# Fitting a nanobody to a YCII-related domain

The target was a YCII-related domain-containing protein, or possibly one domain of it: MFVISLNYLVELERVDRAIPAHTAWLEENFADGVFLASGRKIPRTGGIILAAGVDRKELDRRLAADPFQTAGIAEYSVTEFEPSKFKTGLSLN

The starting binder was a nanobody of 115 residues: QVQLVESGGALVQPGGSLRLSCAASGFLFSNFVTRWYRQAPGKEREWVAGMGSNPSATSYEDSVKGRFTISRDDARNTVYLQMNSLKPEDTAVYYCNVDLDRSYWGQGTQVTVSS

A model of the two together, with the target as the first chain:
């Protein structure tokens, strides 16, 4: 399982202009079952993505297709972990 | 206490070069995104360049791309902006910026490109 941390390199106005394309990329990876959760950091310095079901090489290939990466908007930091505890039936409504 | 101190601003002729420095205390640049902004008289502050915690992760505003280079010296905890092929429209006060728990700014350094 992976925690992906995005940190914005640019001003928020540039981030906001690219959000529709980034969201479409997120939706593809949620539909594939690879992304499990995503959200903005507080304060809004970037975002977090939770991913599973692929190895690191495949994750990196998917991240390279993020419009935020191709437009130079964010840098990515990836932490891999092995879940040992979790809440059954987790919902983030 | 977090502090950022810019230096290296000067008067230069068009086509000239300058290197700006931003020295930090209270945090390590290697852990955060660092940005350069500039503000010309009577204008809004505009983003110029950014560098991630990874120094290879860089991004530039279109009008400075190919002319300006952001870099970092971790041993000195200092970020640089190398500015080449300077133009009169580059005249501004230049600020470095980092976002930690809040946004931190230096006091700025004046760059003047006289035609």
């Amino acid at each position: 399982m992976f925690v992906i941390s995005l940190n914005y390199l640019v001003e928020l106005e540039r981030v906001d202009r690219a959000i529709p394309a980034h969201t479409a990329w997120l939706e593809e990876n949620f539909a594939d079952g690879v992304f499990l959760a995503s959200g903005r950091k507080i304060p809004r310095t970037g975002g977090i993505i939770l991913a599973a079901g692929v190895d690191r090489k495949e994750l990196d290939r998917r991240l390279a297709a993020d419009p935020f990466q191709t437009a130079g908007i964010a840098e990515y930091s990836v932490t891999e972990f092995e879940p040992s505890k979790f809440k059954t039936g987790l919902s983030l409504n | 206490q977090v502090q950022l101190v810019e230096s290296g601003g000067a008067l230069v002729q068009p086509g000239g070069s300058l290197r700006l420095s931003c020295a930090a205390s209270g945090f390590l640049f290697s852990n955060f995104v660092t940005r350069w902004y500039r503000q010309a008289p009577g204008k809004e502050r505009e983003w110029v360049a950014g560098m991630g915690s990874n120094p290879s992760a860089t991004s530039y505003e279109d009008s400075v791309k190919g002319r300006f280079t952001i870099s970092r010296d971790d041993a000195r905890n200092t970020v640089y902006l190398q500015m080449n092929s300077l133009k009169p429209e580059d005249t501004a006060v230049y600020y470095c910026n980092v976002d930690l728990d809040r946004s931190y700014w230096g006091q700025g350094t004046q760059v003047t490109v006289s035609s």

The site centred on a target loop made of Leu9, Val10 and Glu11. Around it lay the target's strand residues Asn7, Tyr8 and Glu75, the helical Arg14, and Pro43, Thr45 and Gly72 in other loops. The nanobody met this surface with its framework and its binding loops, called CDRs. Its residues are numbered sequentially here, without an antibody numbering scheme.

All structures and binding outcomes below came from computational prediction, and none was measured. Each design carried one or two replacements in the parent sequence, meaning the best binder up to that point.

## CDR2 and the CDR3 edge

The first design made the replacement M51V in CDR2, where the binder's Met51 only grazed the target's Leu9. In the prediction, M51V rendered the nanobody more potent at binding, and this design became the parent sequence. Val51 made equally light contact with Leu9, so the contacts did not explain the gain. A compact, branched side chain may have supported CDR2 better than flexible methionine.

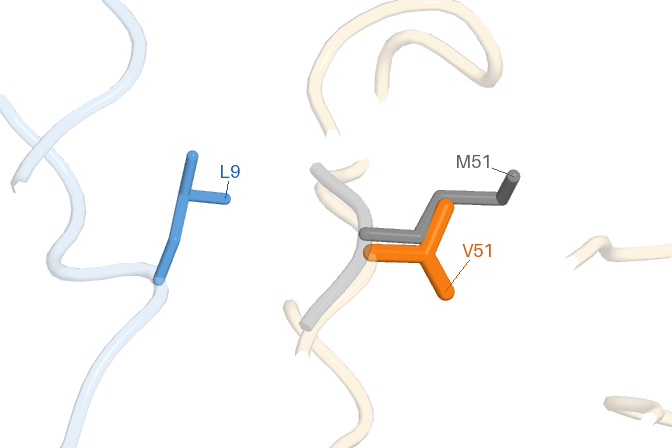
M51V beside the target's Leu9, with the old side chain in gray, the new one in orange and target residues in blue. The close-ups each come from a single predicted structure, whose polar contacts are dashed; some don't hold up in repeat predictions, and the text doesn't count them.

Further along CDR2, N54E replaced an asparagine whose backbone hydrogen-bonded to the target's Glu75. With N54E included, the binder was expected to underperform the parent sequence by a wide margin, so Asn54 stayed. No reliable binding pose emerged. Placing a negative charge near Glu75 plausibly added repulsion to any cost of losing the asparagine.

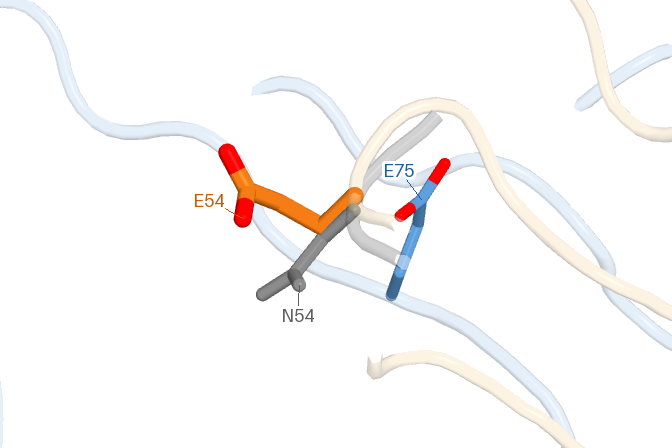
N54E shown with the target's Glu75.

In CDR3, D101N removed the charge from a binder residue that brushed the target's Pro43. Once D101N was introduced, the modelled interaction persisted essentially unaltered, and the replacement was not kept. Asn101 brushed Pro43 in the same way, suggesting that this charge mattered little.

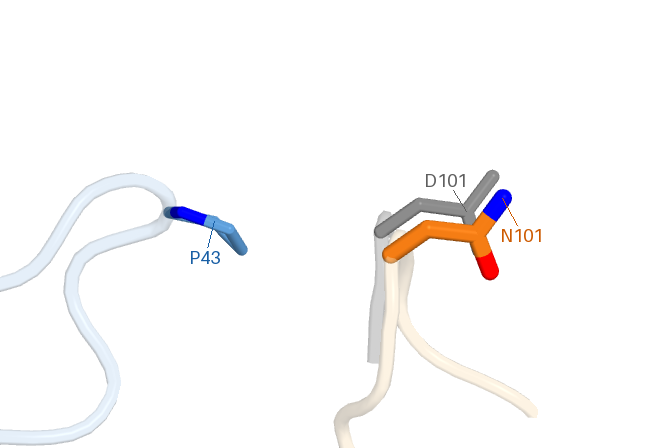
D101N shown with the target's Pro43.

N54H returned to the binder's Asn54 and its backbone hydrogen bond to the target's Glu75. Due to N54H, the predicted interaction was undermined, and the parent sequence stood. His54 kept the backbone bond, so the loss had no obvious source in the contacts. Asparagine readily adopts the backbone shapes found in tight turns, which might explain why both histidine and glutamate served less well.

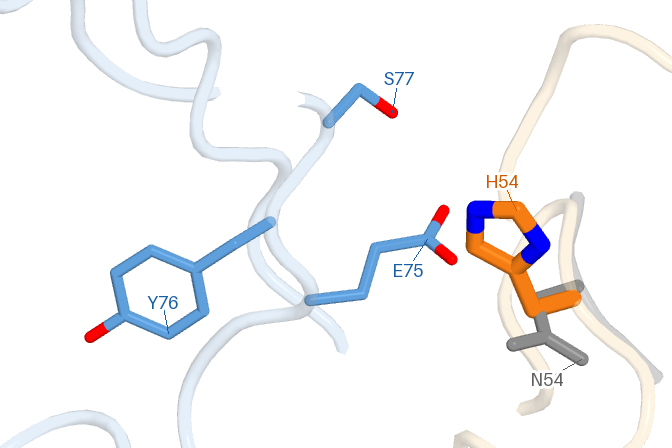
N54H near the target's Glu75, Tyr76 and Ser77.

## CDR1 against the Leu9 loop

V33A trimmed the CDR1 valine that rested against the target's Leu9. For predicted binding, V33A was severely detrimental, and it was discarded. The binder could no longer be placed on the target with confidence. Alanine probably offered too little nonpolar surface to cover the leucine.

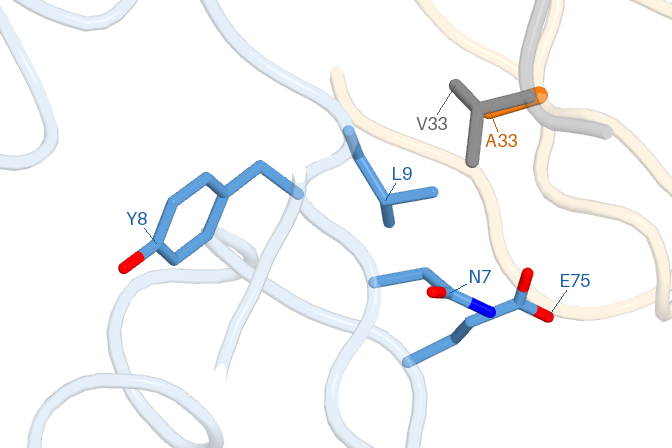
V33A among the target's Asn7, Tyr8, Leu9 and Glu75.

The next design combined V33W with S59L. The binder's Val33 and Ser59 both lay against the target's Leu9, and Ser59, in CDR2, also hydrogen-bonded to the backbone of the target's Gly72. Compared with the parent sequence, the computed outcome was a large loss, and neither replacement was kept. The pose became uncertain. Either larger side chain could have crowded Leu9, and leucine lacks serine's hydroxyl, but the two effects could not be separated.

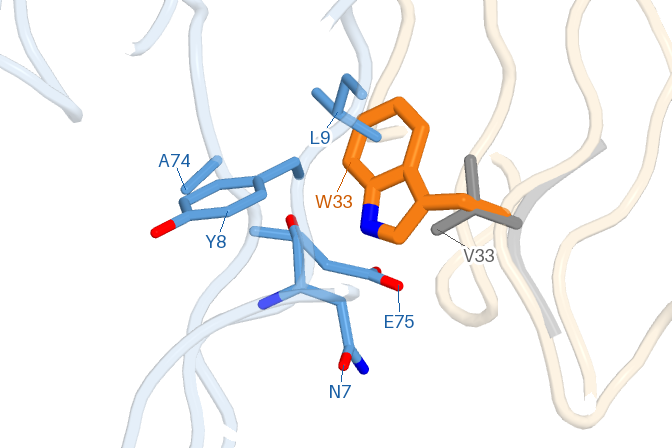
V33W, with the variant laid onto the earlier design's pose, among the target's Asn7, Tyr8, Leu9, Ala74 and Glu75.

R35I replaced the CDR1 arginine that hydrogen-bonded to the backbone of the target's Tyr8. It rendered the binder far less potent in the prediction and was dropped. No convincing arrangement of the complex was found. Isoleucine is shorter and has no side-chain donor, so it presumably left the target's backbone without a partner.

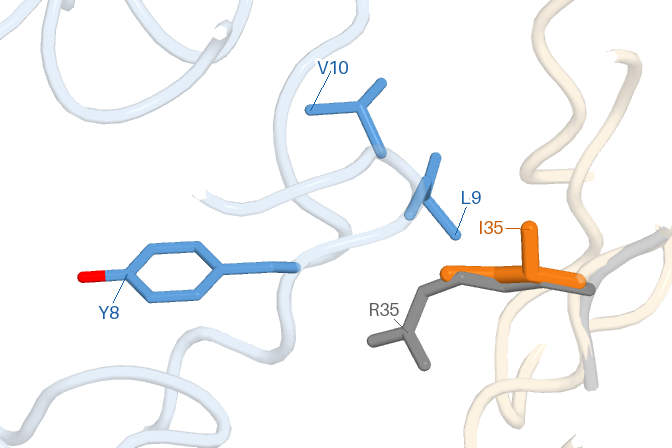
R35I, overlaid on the earlier design's pose, with the target's Tyr8, Leu9 and Val10.

## Around Gly72 and Pro43

S59T and L100F came together. The binder's Ser59 linked the target's Leu9 and Gly72, while Leu100 in CDR3 skimmed the target's Pro43 and Thr45. As long as this pair was included, the binder was predicted to fall far short of the parent sequence, which was retained.

Thr59 preserved the serine's contacts, and Phe100 skimmed only Pro43. Elsewhere, the framework residue Trp47 lost its hydrogen bond to the backbone of the target's Leu9. Added bulk may have nudged the binder out of position, although neither replacement could be blamed individually.

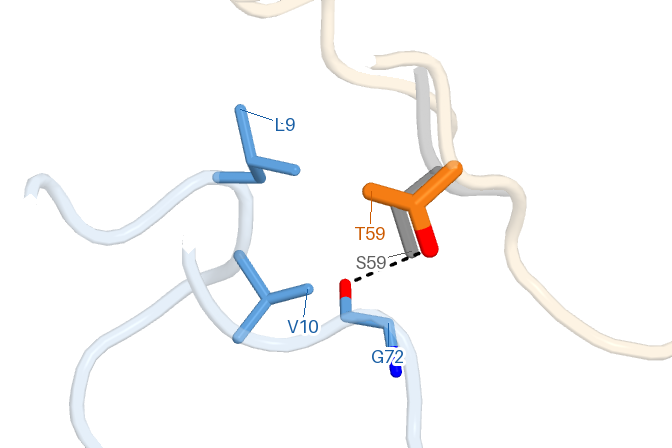
S59T beside the target's Leu9, Val10 and Gly72.

S59D changed the same serine alone, placing a carboxylate where the binder had touched Leu9 and bonded to Gly72. Once S59D was introduced, the predicted interaction weakened sharply, and the design was set aside. It gave no dependable pose. Serine can donate a hydrogen bond to a backbone carbonyl, whereas charged aspartate cannot, and burying that charge beside a leucine was probably costly too.

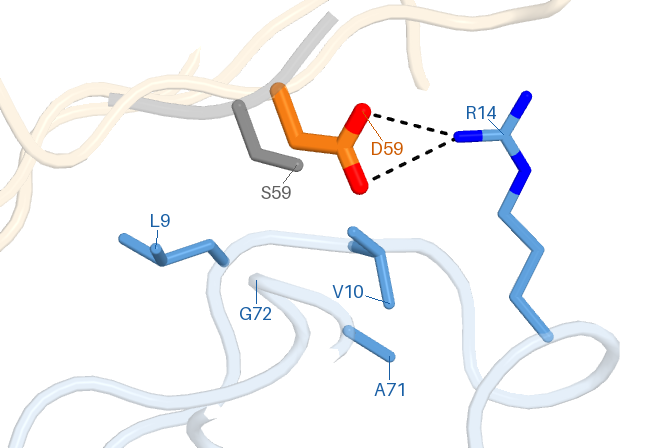
S59D with the target's Leu9, Val10, Arg14, Ala71 and Gly72.

L100M exchanged one nonpolar side chain for another where CDR3 lightly met the target's Pro43 and Thr45. The computed interaction was largely undisturbed by L100M, and Leu100 remained. Met100 made the same faint contacts, as might be expected at the rim of an interface.

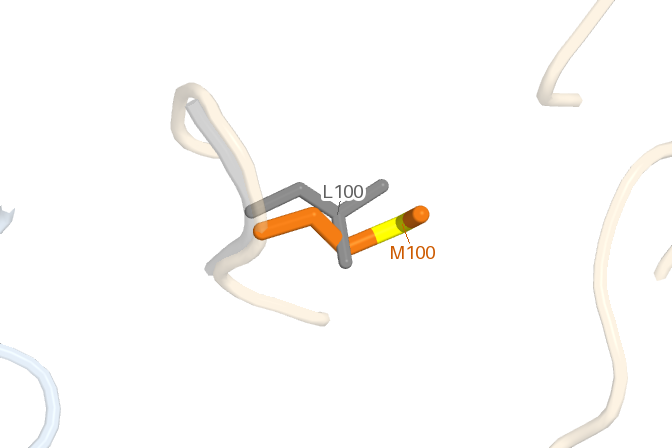
L100M, with no target residue close enough to be drawn.

## The Leu9 loop and its surroundings

R35K kept the positive charge but shortened the CDR1 side chain that bonded to the backbone of the target's Tyr8. For predicted binding, R35K was beneficial, and it joined M51V in the parent sequence.

Lys35 lay against the target's Leu9 and hydrogen-bonded to the backbone of Val10 instead of Tyr8. Lysine seemed to suit both features of this loop, with a hydrocarbon stem for the leucine and an amine for the backbone. Isoleucine had offered only the nonpolar part, while arginine had supplied a hydrogen bond without that packing.

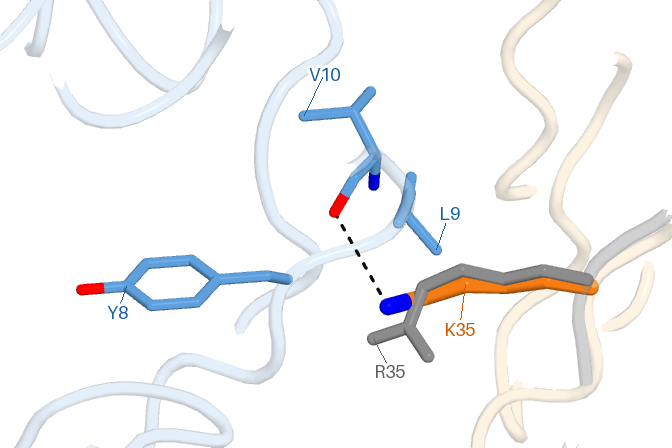
R35K beside the target's Tyr8, Leu9 and Val10.

S59Y put an aromatic ring in place of the binder's serine between the target's Leu9 and Gly72. Against the new parent sequence, the modelled outcome was a heavy loss, so Ser59 stayed. The prediction did not settle on a trustworthy pose. Tyrosine also has a hydroxyl, but carries it much farther out, on a ring that probably did not fit.

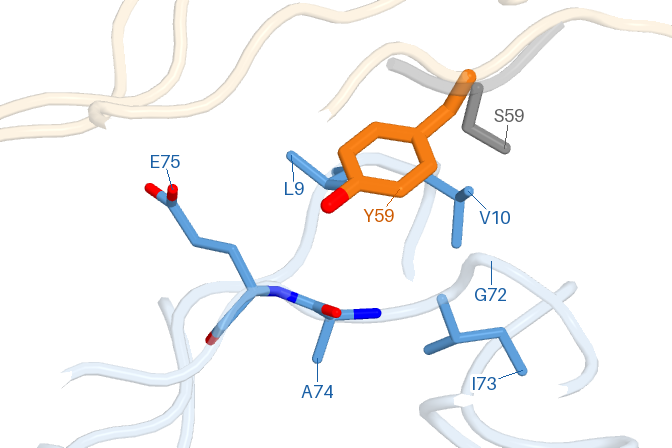
S59Y, overlaid on the earlier design's pose, with the target's Leu9, Val10, Gly72, Ile73, Ala74 and Glu75.

L100R brought a positive charge to the CDR3 position where leucine grazed the target's Pro43 and Thr45. It left the binder's predicted potency about the same and was not carried forward. Arg100 grazed the same residues. With leucine, methionine and arginine performing alike, this side chain likely faced mostly solvent.

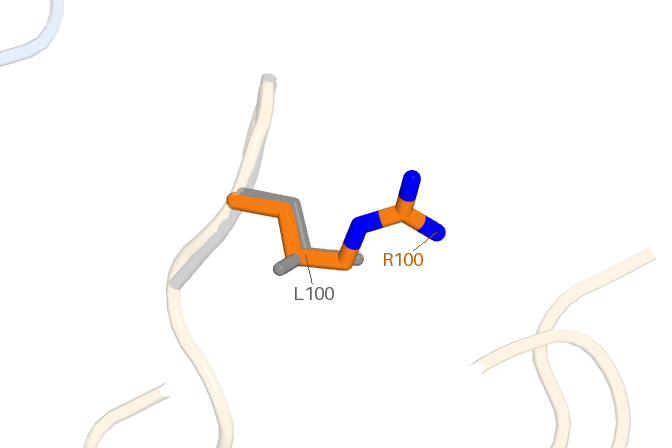
L100R, with no target residue near enough to appear.

## Between the strand residues and the loops

V33I added a single carbon to the binder's Val33, which in the current parent sequence nestled against the target's Asn7, Tyr8 and Leu9. With V33I included, the binder was expected to trail the parent sequence badly, and valine was retained.

Ile33 still touched Asn7 and Leu9, but met the target's Glu75 in place of Tyr8. Since both shrinking and enlarging the valine had been costly, the likeliest reading was a space closely matched to its size.

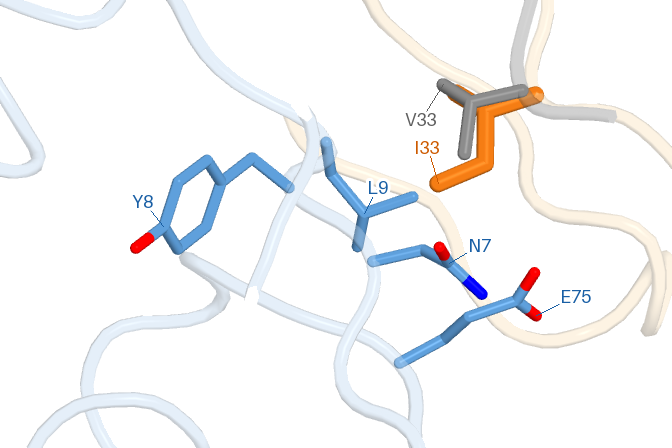
V33I among the target's Asn7, Tyr8, Leu9 and Glu75.

Another design paired F32Y in CDR1 with S53T in CDR2. The binder's Phe32 had no consistent contact with the target, while Ser53 hydrogen-bonded to the target's Glu75 through both backbone and side chain. Once the pair was introduced, the predicted interaction strengthened, and both replacements entered the parent sequence.

Thr53 kept the bonds to Glu75, Tyr32 still had no lasting partner on the target, and the binder's Val33 lost its contact with Tyr8. None of this accounted for the gain. Threonine may have held its hydroxyl more rigidly, or tyrosine may have steadied CDR1, but neither was tested alone.

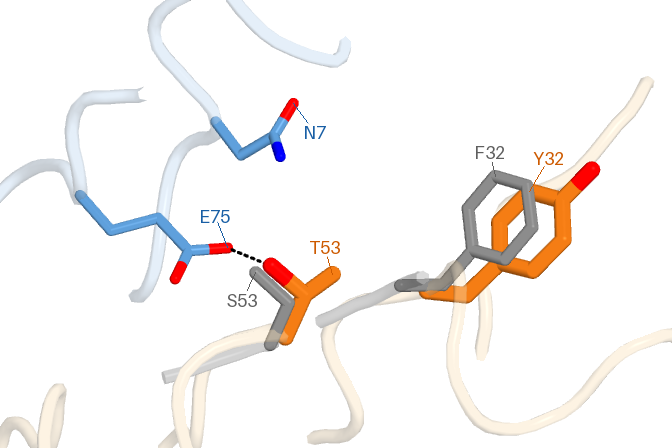
S53T and F32Y, shown with the target's Asn7 and Glu75.

S59Q was then combined with D99N. The binder's Ser59 still contacted the target's Leu9 and Gly72, and Asp99 in CDR3 just reached the target's Thr45. Due to these replacements, the modelled interaction was severely undermined, and both were rejected.

Gln59 kept the bond to Gly72 but leaned on Val10 instead of Leu9, while Asn99 stayed in light contact with Thr45. The binder's Ala57 now lay against Leu9, and Trp47 lost its bond to that residue's backbone, as it had in the design containing S59T. This suggested that bulk at position 59 shifted the fit, although a contribution from D99N could not be excluded.

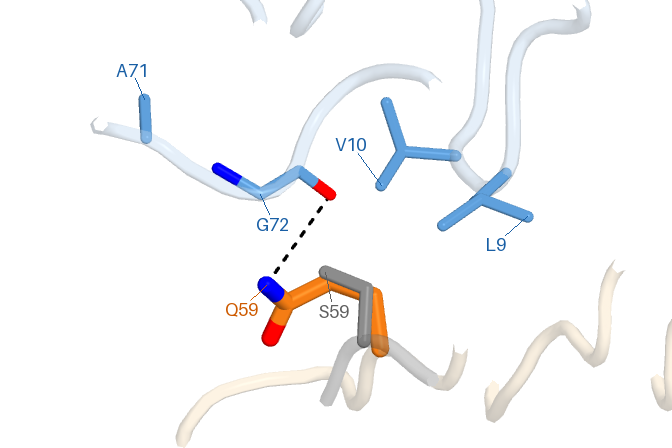
S59Q with the target's Leu9, Val10, Ala71 and Gly72.

K35L and T58D changed CDR1 and CDR2 together. The binder's Lys35 lay along the target's Leu9 and bonded to the Val10 backbone, while Thr58 only brushed Leu9. Relative to the parent sequence, the predicted outcome was a large loss, and neither was adopted. The binder's placement became unreliable. Losing the donor at position 35 echoed R35I, though the new negative charge at position 58 may also have contributed.

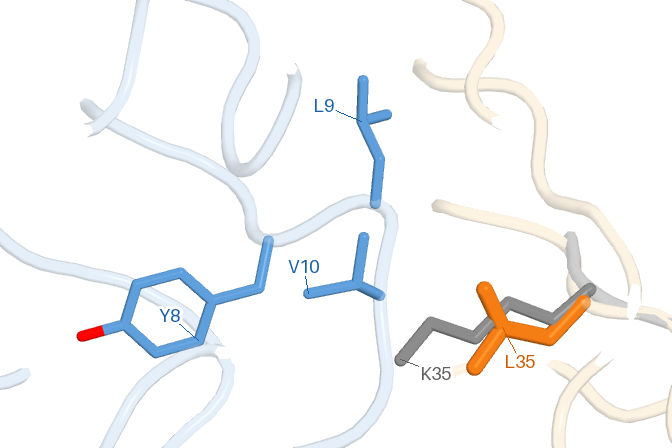
K35L, overlaid on the earlier design's pose, with the target's Tyr8, Leu9 and Val10.

## The whole interface

The best design carried F32Y, R35K, M51V and S53T: QVQLVESGGALVQPGGSLRLSCAASGFLFSNYVTKWYRQAPGKEREWVAGVGTNPSATSYEDSVKGRFTISRDDARNTVYLQMNSLKPEDTAVYYCNVDLDRSYWGQGTQVTVSS

Its predicted binding was far better than that of the starting nanobody, with moderate confidence in the modelled interface.

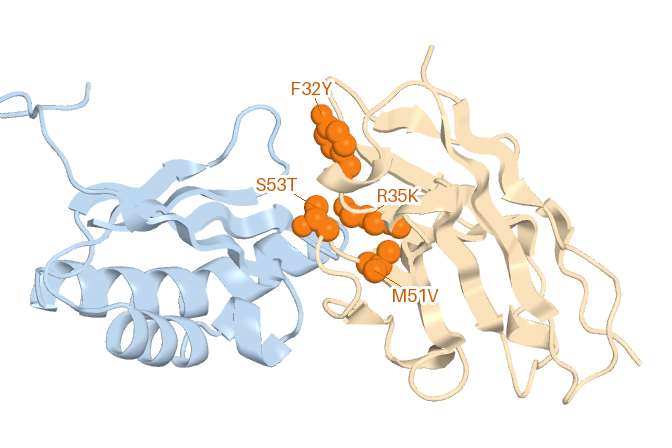
The whole final complex, with the target in pale blue, the binder in pale orange and the side chains that differ from the start as orange spheres.

The predictions favored a binder that surrounded the target's Leu9 while hydrogen-bonding to the backbone nearby. On the binder, that meant a snug valine at position 33, a lysine at 35 reaching the Val10 backbone, and a small serine at 59 bonding to Gly72. The framework's Trp47, which was never replaced, covered the target's Leu9, Val10, Glu11 and Arg14 and bonded to the Leu9 backbone.

At the target's Glu75, the favored arrangement was a hydroxyl side chain at binder position 53 followed by Asn54. Thr53 helped as a pair with Tyr32, and Val51 was preferred to methionine despite little direct contact. CDR3 stayed peripheral, and single replacements at positions 100 and 101 made little difference.

The predictions argued against resizing Val33, putting a purely nonpolar side chain at 35, replacing Asn54 with glutamate or histidine, or adding bulk or negative charge at 59.